The target is a bacterial HicB-like antitoxin of toxin-antitoxin system domain-containing protein.

Target sequence: MYVNYTVQIWKEDSQFVAHAIPLDVMSSGQTPEAARIALDEAVHLFLVTAASMGTLEEILEETGYKLQDGNWVSPDLVAIEKHFVTVGVS

Starting nanobody, numbered sequentially along the chain: QVQLQESGGGLVQPGGSLRLSCIASGRTSSILFMGWFRQVPGKERTFVSGILWDTGRAYYVNSVKGRFTISRDRAKNTVYLQMNSLKPEDTAVYYCAAAVMGDEDFYWGQGTQVTVSS

All structures and outcomes here are computed rather than measured, with each effect drawn from comparing predicted interfaces.

## Round 1: D103N

D103N, in the binder's CDR3, leaves predicted affinity essentially unchanged. Asp103 has no consistent target contact, and Asn103 only grazes the target's Leu45, so the charge here seems to matter little. The starting design stays.

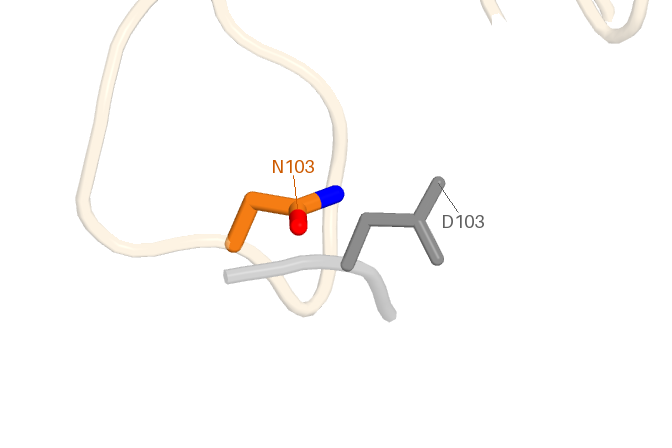
D103N, with no target residue close enough to draw; close-ups show the old side chain in gray, the new one in orange and target residues in blue. These views use one predicted model apiece and draw its polar contacts as dashes; a bond that most other predictions lack is treated as absent in the text.

## Round 2: A99V

A99V, also in CDR3, is predicted to improve binding. Ala99 makes no lasting contact, whereas Val99 rests against Leu45 and Thr49 on a target helix. Its two extra methyl groups probably fill a small gap with nonpolar surface. This becomes the best design so far.

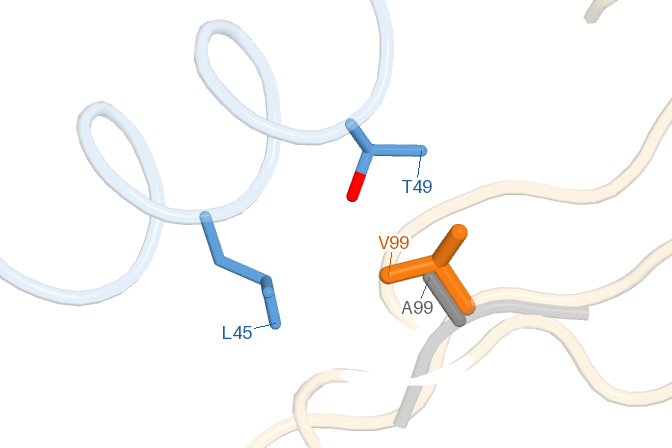
A99V with target residues Leu45 and Thr49.

## Round 3: L52P

With L52P in CDR2, predicted affinity is far lower. Leu52 lies against the target's Asp24, Val25 and Phe46, but the variant cannot be placed reliably on the target. Proline has less reach and restricts the backbone, so it may both remove packing and distort the loop. Leu52 stays.

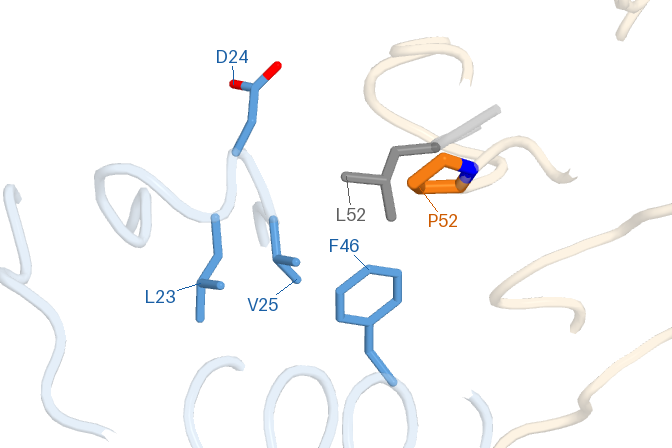
L52P with target residues Leu23, Asp24, Val25 and Phe46.

## Round 4: L32Y+Y59W

L32Y+Y59W is expected to hurt greatly. In CDR1, Leu32 contacts the target's Ala42, Leu45 and Phe46. In CDR2, Tyr59 hydrogen-bonds to the target's Leu23 backbone and touches its Phe46, Ile59 and Thr63.

No dependable complex emerges for the variant. Both replacements add bulk beside Phe46, so crowding is plausible, though either could be responsible. Neither is kept.

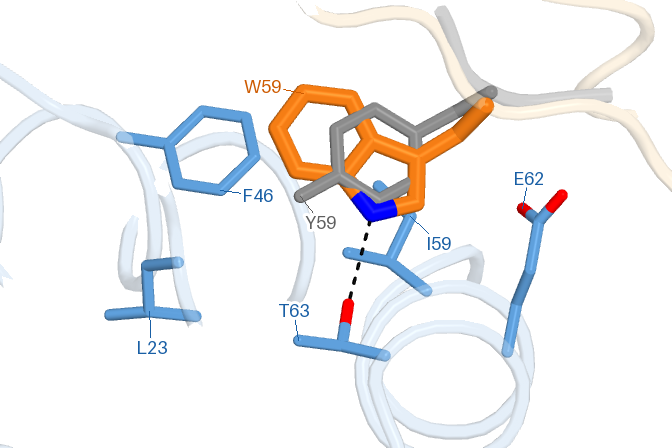
Y59W with target residues Leu23, Phe46, Ile59, Glu62 and Thr63.

## Round 5: V99Y

V99Y is predicted to impair binding severely. Val99 fits against the target's Leu45 and Thr49, while tyrosine leaves the binder's position uncertain. A gap that suits valine may be too small for an aromatic ring. Val99 is retained.

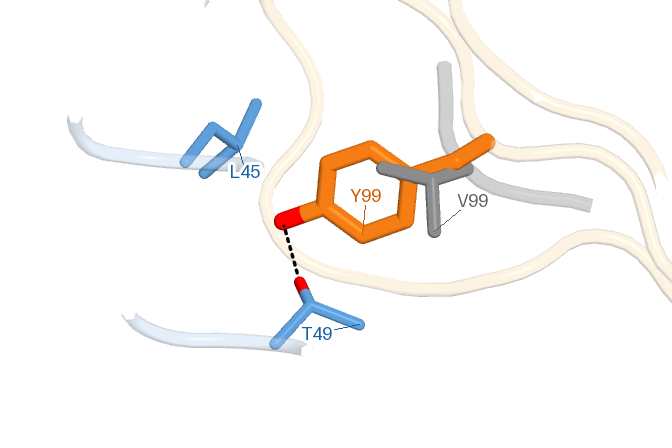
V99Y with target residues Leu45 and Thr49.

## Round 6: D54I+T55I

Predicted affinity is much lower with D54I+T55I in CDR2. Asp54 only brushes the target's Met26, but the binder's Thr55 contacts Asp24 and Met26 and hydrogen-bonds to the Asp24 backbone.

The variant has no trustworthy placement. Isoleucine side chains cannot satisfy the polar backbone of this target strand, which may explain the loss, although the two effects cannot be separated. Both replacements are dropped.

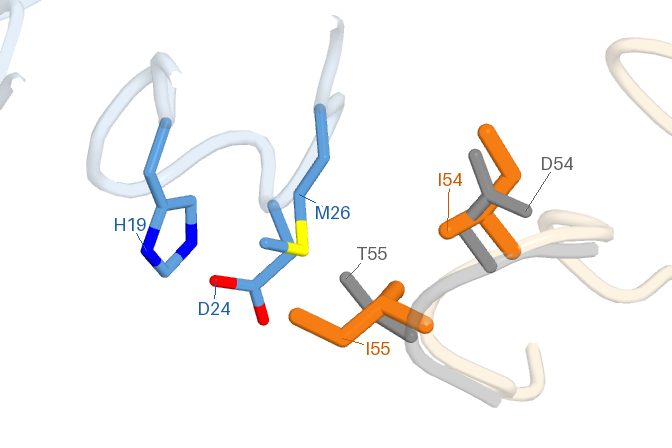
D54I+T55I with target residues His19, Asp24 and Met26.

## Round 7: V99F

V99F is expected to hurt badly. Valine's contacts with the target's Leu45 and Thr49 again give way to an uncertain complex. Phenylalanine lacks tyrosine's hydroxyl yet fares similarly, which points to ring size as the likely problem. Val99 stays.

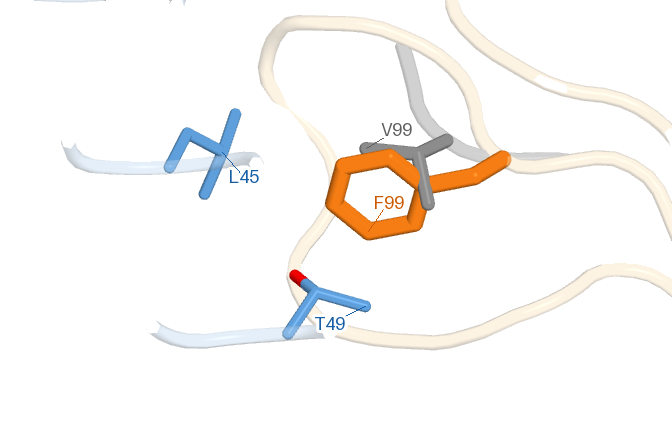
V99F with target residues Leu45 and Thr49.

## Round 8: F33L+D54N

F33L+D54N is predicted to improve binding. In CDR1, Leu33 keeps the contact that Phe33 makes with the target's Phe46, using a smaller side chain. In CDR2, Asn54 forms a hydrogen bond to the backbone of the target's Met26, a residue Asp54 only skims.

Asparagine can donate a hydrogen bond where charged aspartate cannot, and it removes a negative charge near the target's Asp24. That is a reasonable explanation, but neither replacement is tested alone. Both enter the best design so far.

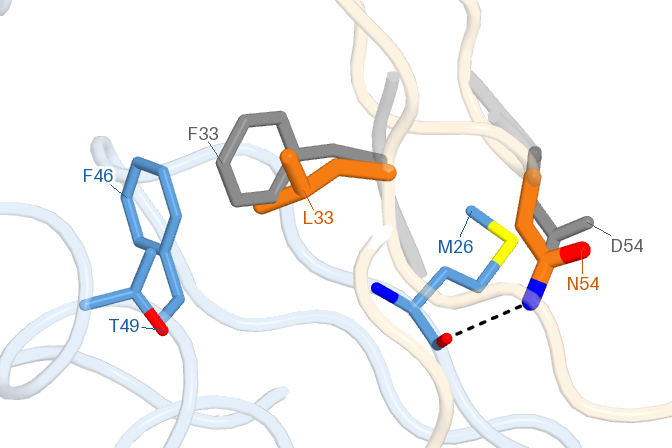
F33L+D54N with target residues Met26, Phe46 and Thr49.

## Round 9: L52R

L52R is predicted to impair binding sharply. Leu52 sits against the target's Val25 and Phe46, and with arginine no reliable arrangement is found. A long, charged side chain probably suits this nonpolar spot poorly. Together with the proline result, this suggests a need for leucine's shape and hydrophobicity, and Leu52 remains.

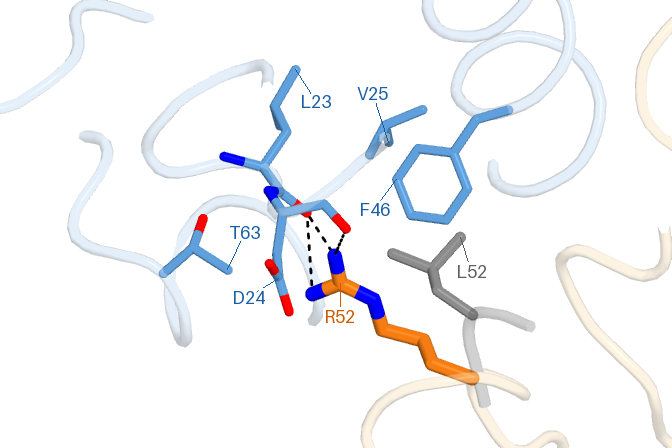
L52R with target residues Leu23, Asp24, Val25, Phe46 and Thr63.

## Round 10: Y59F

Predicted affinity is higher with Y59F in CDR2. The ring still lies against the target's Phe46 and Ile59, but the hydrogen bond to its Leu23 backbone goes with the hydroxyl. The binder's Arg57 takes over, trading its bond to the target's Pro22 backbone for bonds to the Leu23 backbone and Thr63.

Removing the hydroxyl may free room for arginine, so a lost hydrogen bond need not be costly when a neighbour can supply it. Y59F joins the best design so far.

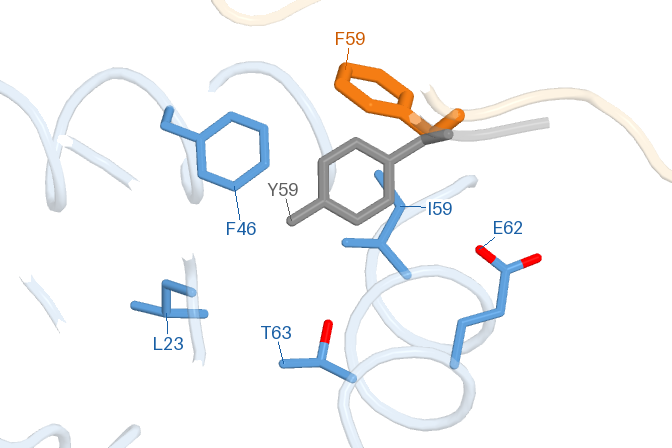
Y59F with target residues Leu23, Phe46, Ile59, Glu62 and Thr63.

## Round 11: L32D+R57M

L32D+R57M is expected to hurt a great deal. Leu32 covers the target's Leu45 and Phe46, while Arg57 lies along Asp24 and hydrogen-bonds to Leu23 and Thr63.

The variant's placement is unreliable. Aspartate would bring charge to a hydrophobic patch, and methionine cannot reproduce arginine's hydrogen bonds. Either could account for the loss, and neither is carried forward.

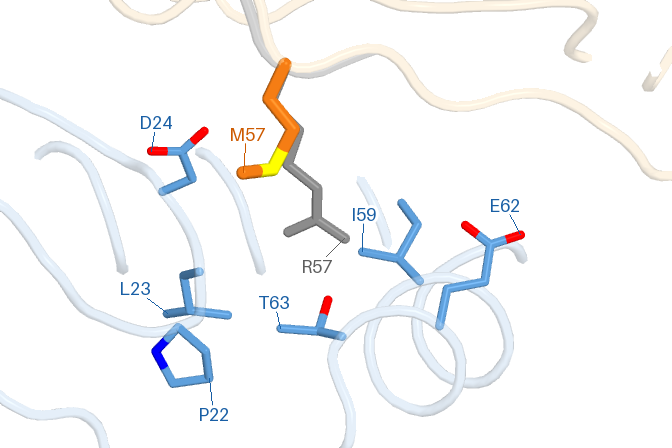
R57M, with the variant laid onto the earlier design's pose, beside target residues Pro22, Leu23, Asp24, Ile59, Glu62 and Thr63.

## Round 12: V100I

V100I, in CDR3, makes little difference to predicted affinity. Valine and isoleucine both only graze the target's Leu45, so the added carbon apparently finds nothing to fill. Val100 stays.

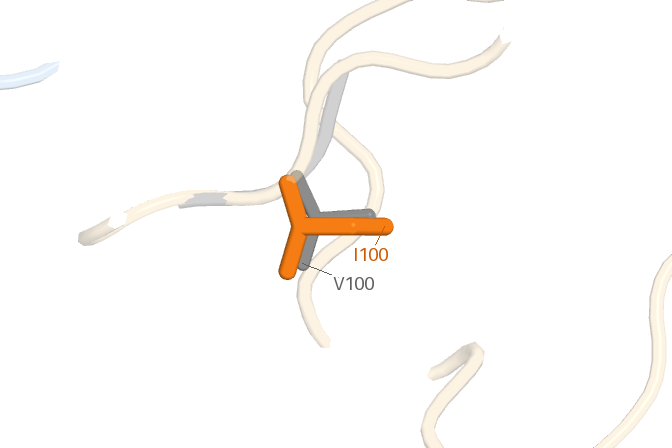
V100I, with no target residue close enough to draw.

## Round 13: V100R

Predicted affinity is about the same with V100R. Like valine, arginine makes only marginal contact with the target's Leu45. Tolerance of such a different side chain suggests that position 100, unlike its neighbour Val99, faces mostly solvent. The replacement is not kept.

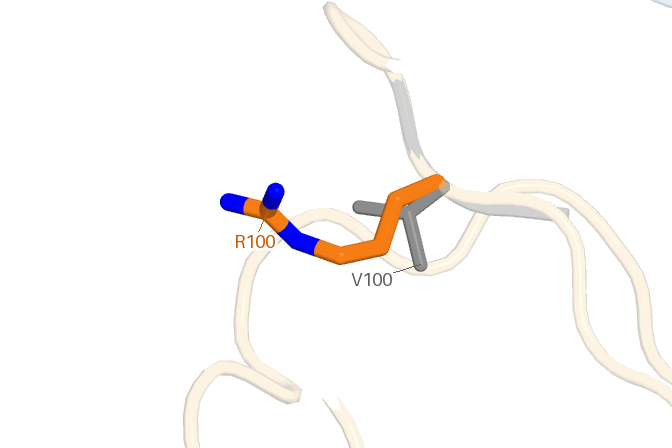
V100R, with no target residue close enough to draw.

## Round 14: L33I

L33I, in CDR1, is expected neither to help nor to hurt. Ile33 preserves leucine's contact with the target's Phe46 and also reaches Thr49. The extra contact brings no evident gain, and the site seems to accept either aliphatic shape. Leu33 is retained.

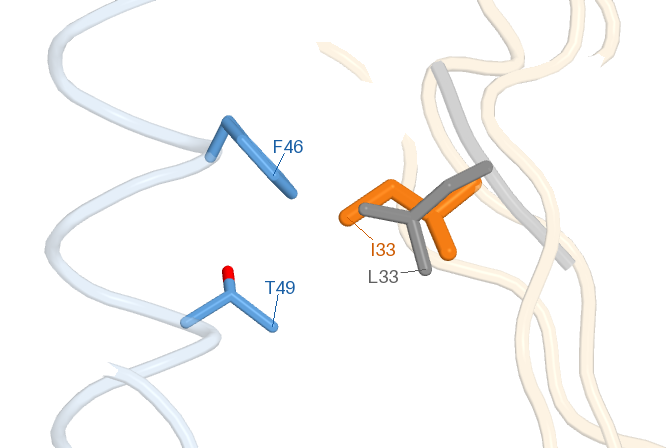
L33I with target residues Phe46 and Thr49.

## Round 15: L52A+R57N

With L52A+R57N in CDR2, predicted affinity is far lower. Leu52 contacts the target's Phe46, and Arg57 links Leu23, Asp24 and Thr63, but the variant yields no credible complex.

Both side chains become shorter. Alanine may leave a cavity, and asparagine may not span arginine's partners, though their shares of the loss are unknown. Both are discarded.

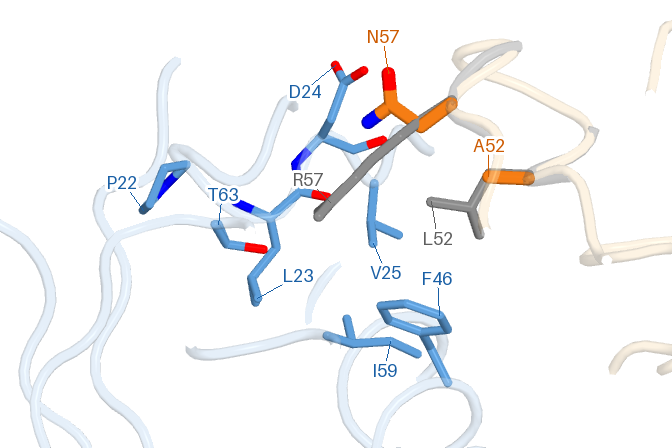
L52A+R57N, with the variant laid onto the earlier design's pose, beside target residues Pro22, Leu23, Asp24, Val25, Phe46, Ile59 and Thr63.

## Round 16: A58T

A58T leaves predicted binding much as it is. Although this CDR2 position lies between Arg57 and Phe59, neither alanine nor threonine keeps contact with the target, probably because the side chain points away. Ala58 stays.

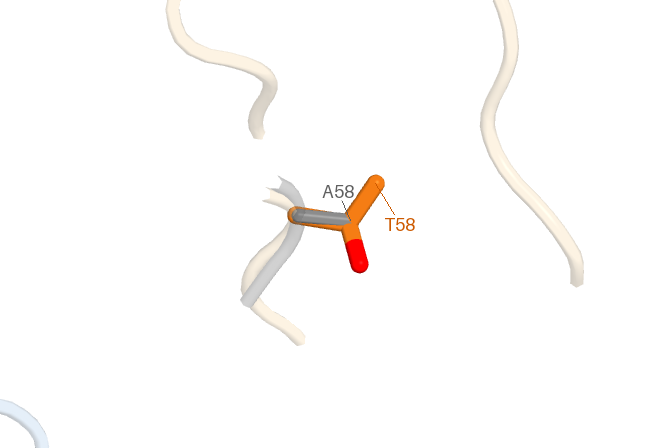
A58T, with no target residue close enough to draw.

## Round 17: L32S+N54D

L32S+N54D is predicted to impair binding greatly. Leu32 rests on the target's Leu45 and Phe46, and Asn54 bonds to the Met26 backbone, whereas the variant cannot be positioned with confidence.

Serine gives up hydrophobic surface and aspartate gives up a hydrogen-bond donor. Earlier designs form a modelled complex with Asp54, which casts suspicion on Ser32 without isolating it. Neither replacement is kept.

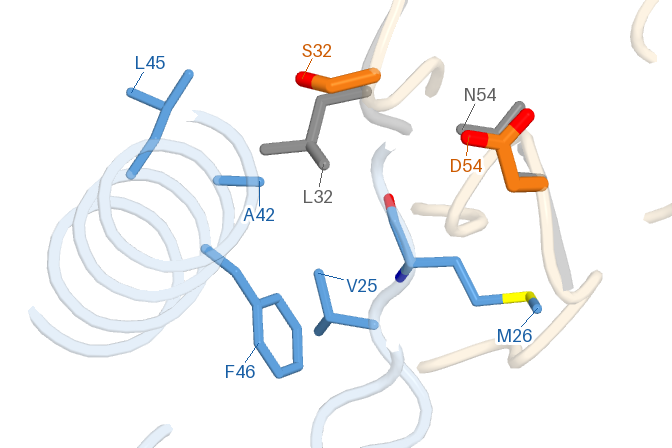
L32S+N54D with target residues Val25, Met26, Ala42, Leu45 and Phe46.

## The resulting design

The best design overall comes from round 10 and carries F33L+D54N+Y59F+A99V. Its predicted affinity is far higher than the starting nanobody's, and its modelled interface is moderately confident.

Final sequence: QVQLQESGGGLVQPGGSLRLSCIASGRTSSILLMGWFRQVPGKERTFVSGILWNTGRAFYVNSVKGRFTISRDRAKNTVYLQMNSLKPEDTAVYYCAAVVMGDEDFYWGQGTQVTVSS

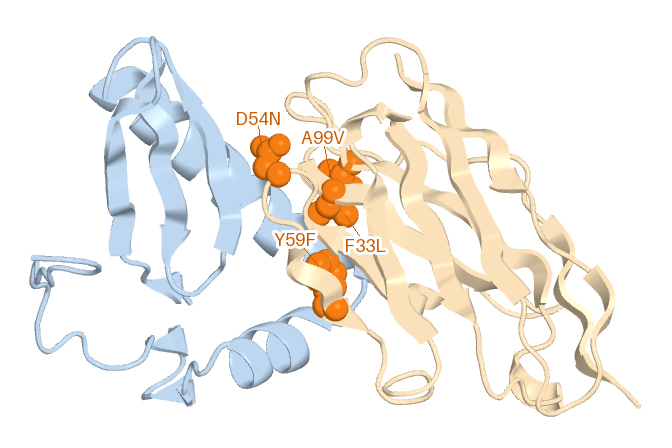
The whole final complex, with the target in pale blue, the binder in pale orange and side chains that differ from the start as orange spheres.

## What this target wants

The predictions favor closely fitting nonpolar side chains around the target's Leu45 and Phe46. On the binder, that means leucine at 32 and 52, leucine or isoleucine at 33, phenylalanine at 59 and valine at 99.

Along the target's backbone from Leu23 to Met26, they favor hydrogen-bonding side chains: the binder's Asn54, Thr55 and Arg57. The evidence for these three, and for Leu32, comes from contacts and paired replacements only.

Other modelled contacts go untested. The binder's Phe37, Phe47 and Phe106 surround the target's Met53, its Met101 meets Glu41 and Ala42, and its Lys65 forms salt bridges with Glu58 and Glu62. Binder positions 58, 100 and 103 tolerate the replacements tried but offer no predicted gain.

The predictions argue against aromatic rings at 99 and against proline or arginine at 52. More tentatively, they disfavor bulkier rings at 32 and 59, small polar or charged residues at 32, and loss of the hydrogen-bond donors in CDR2.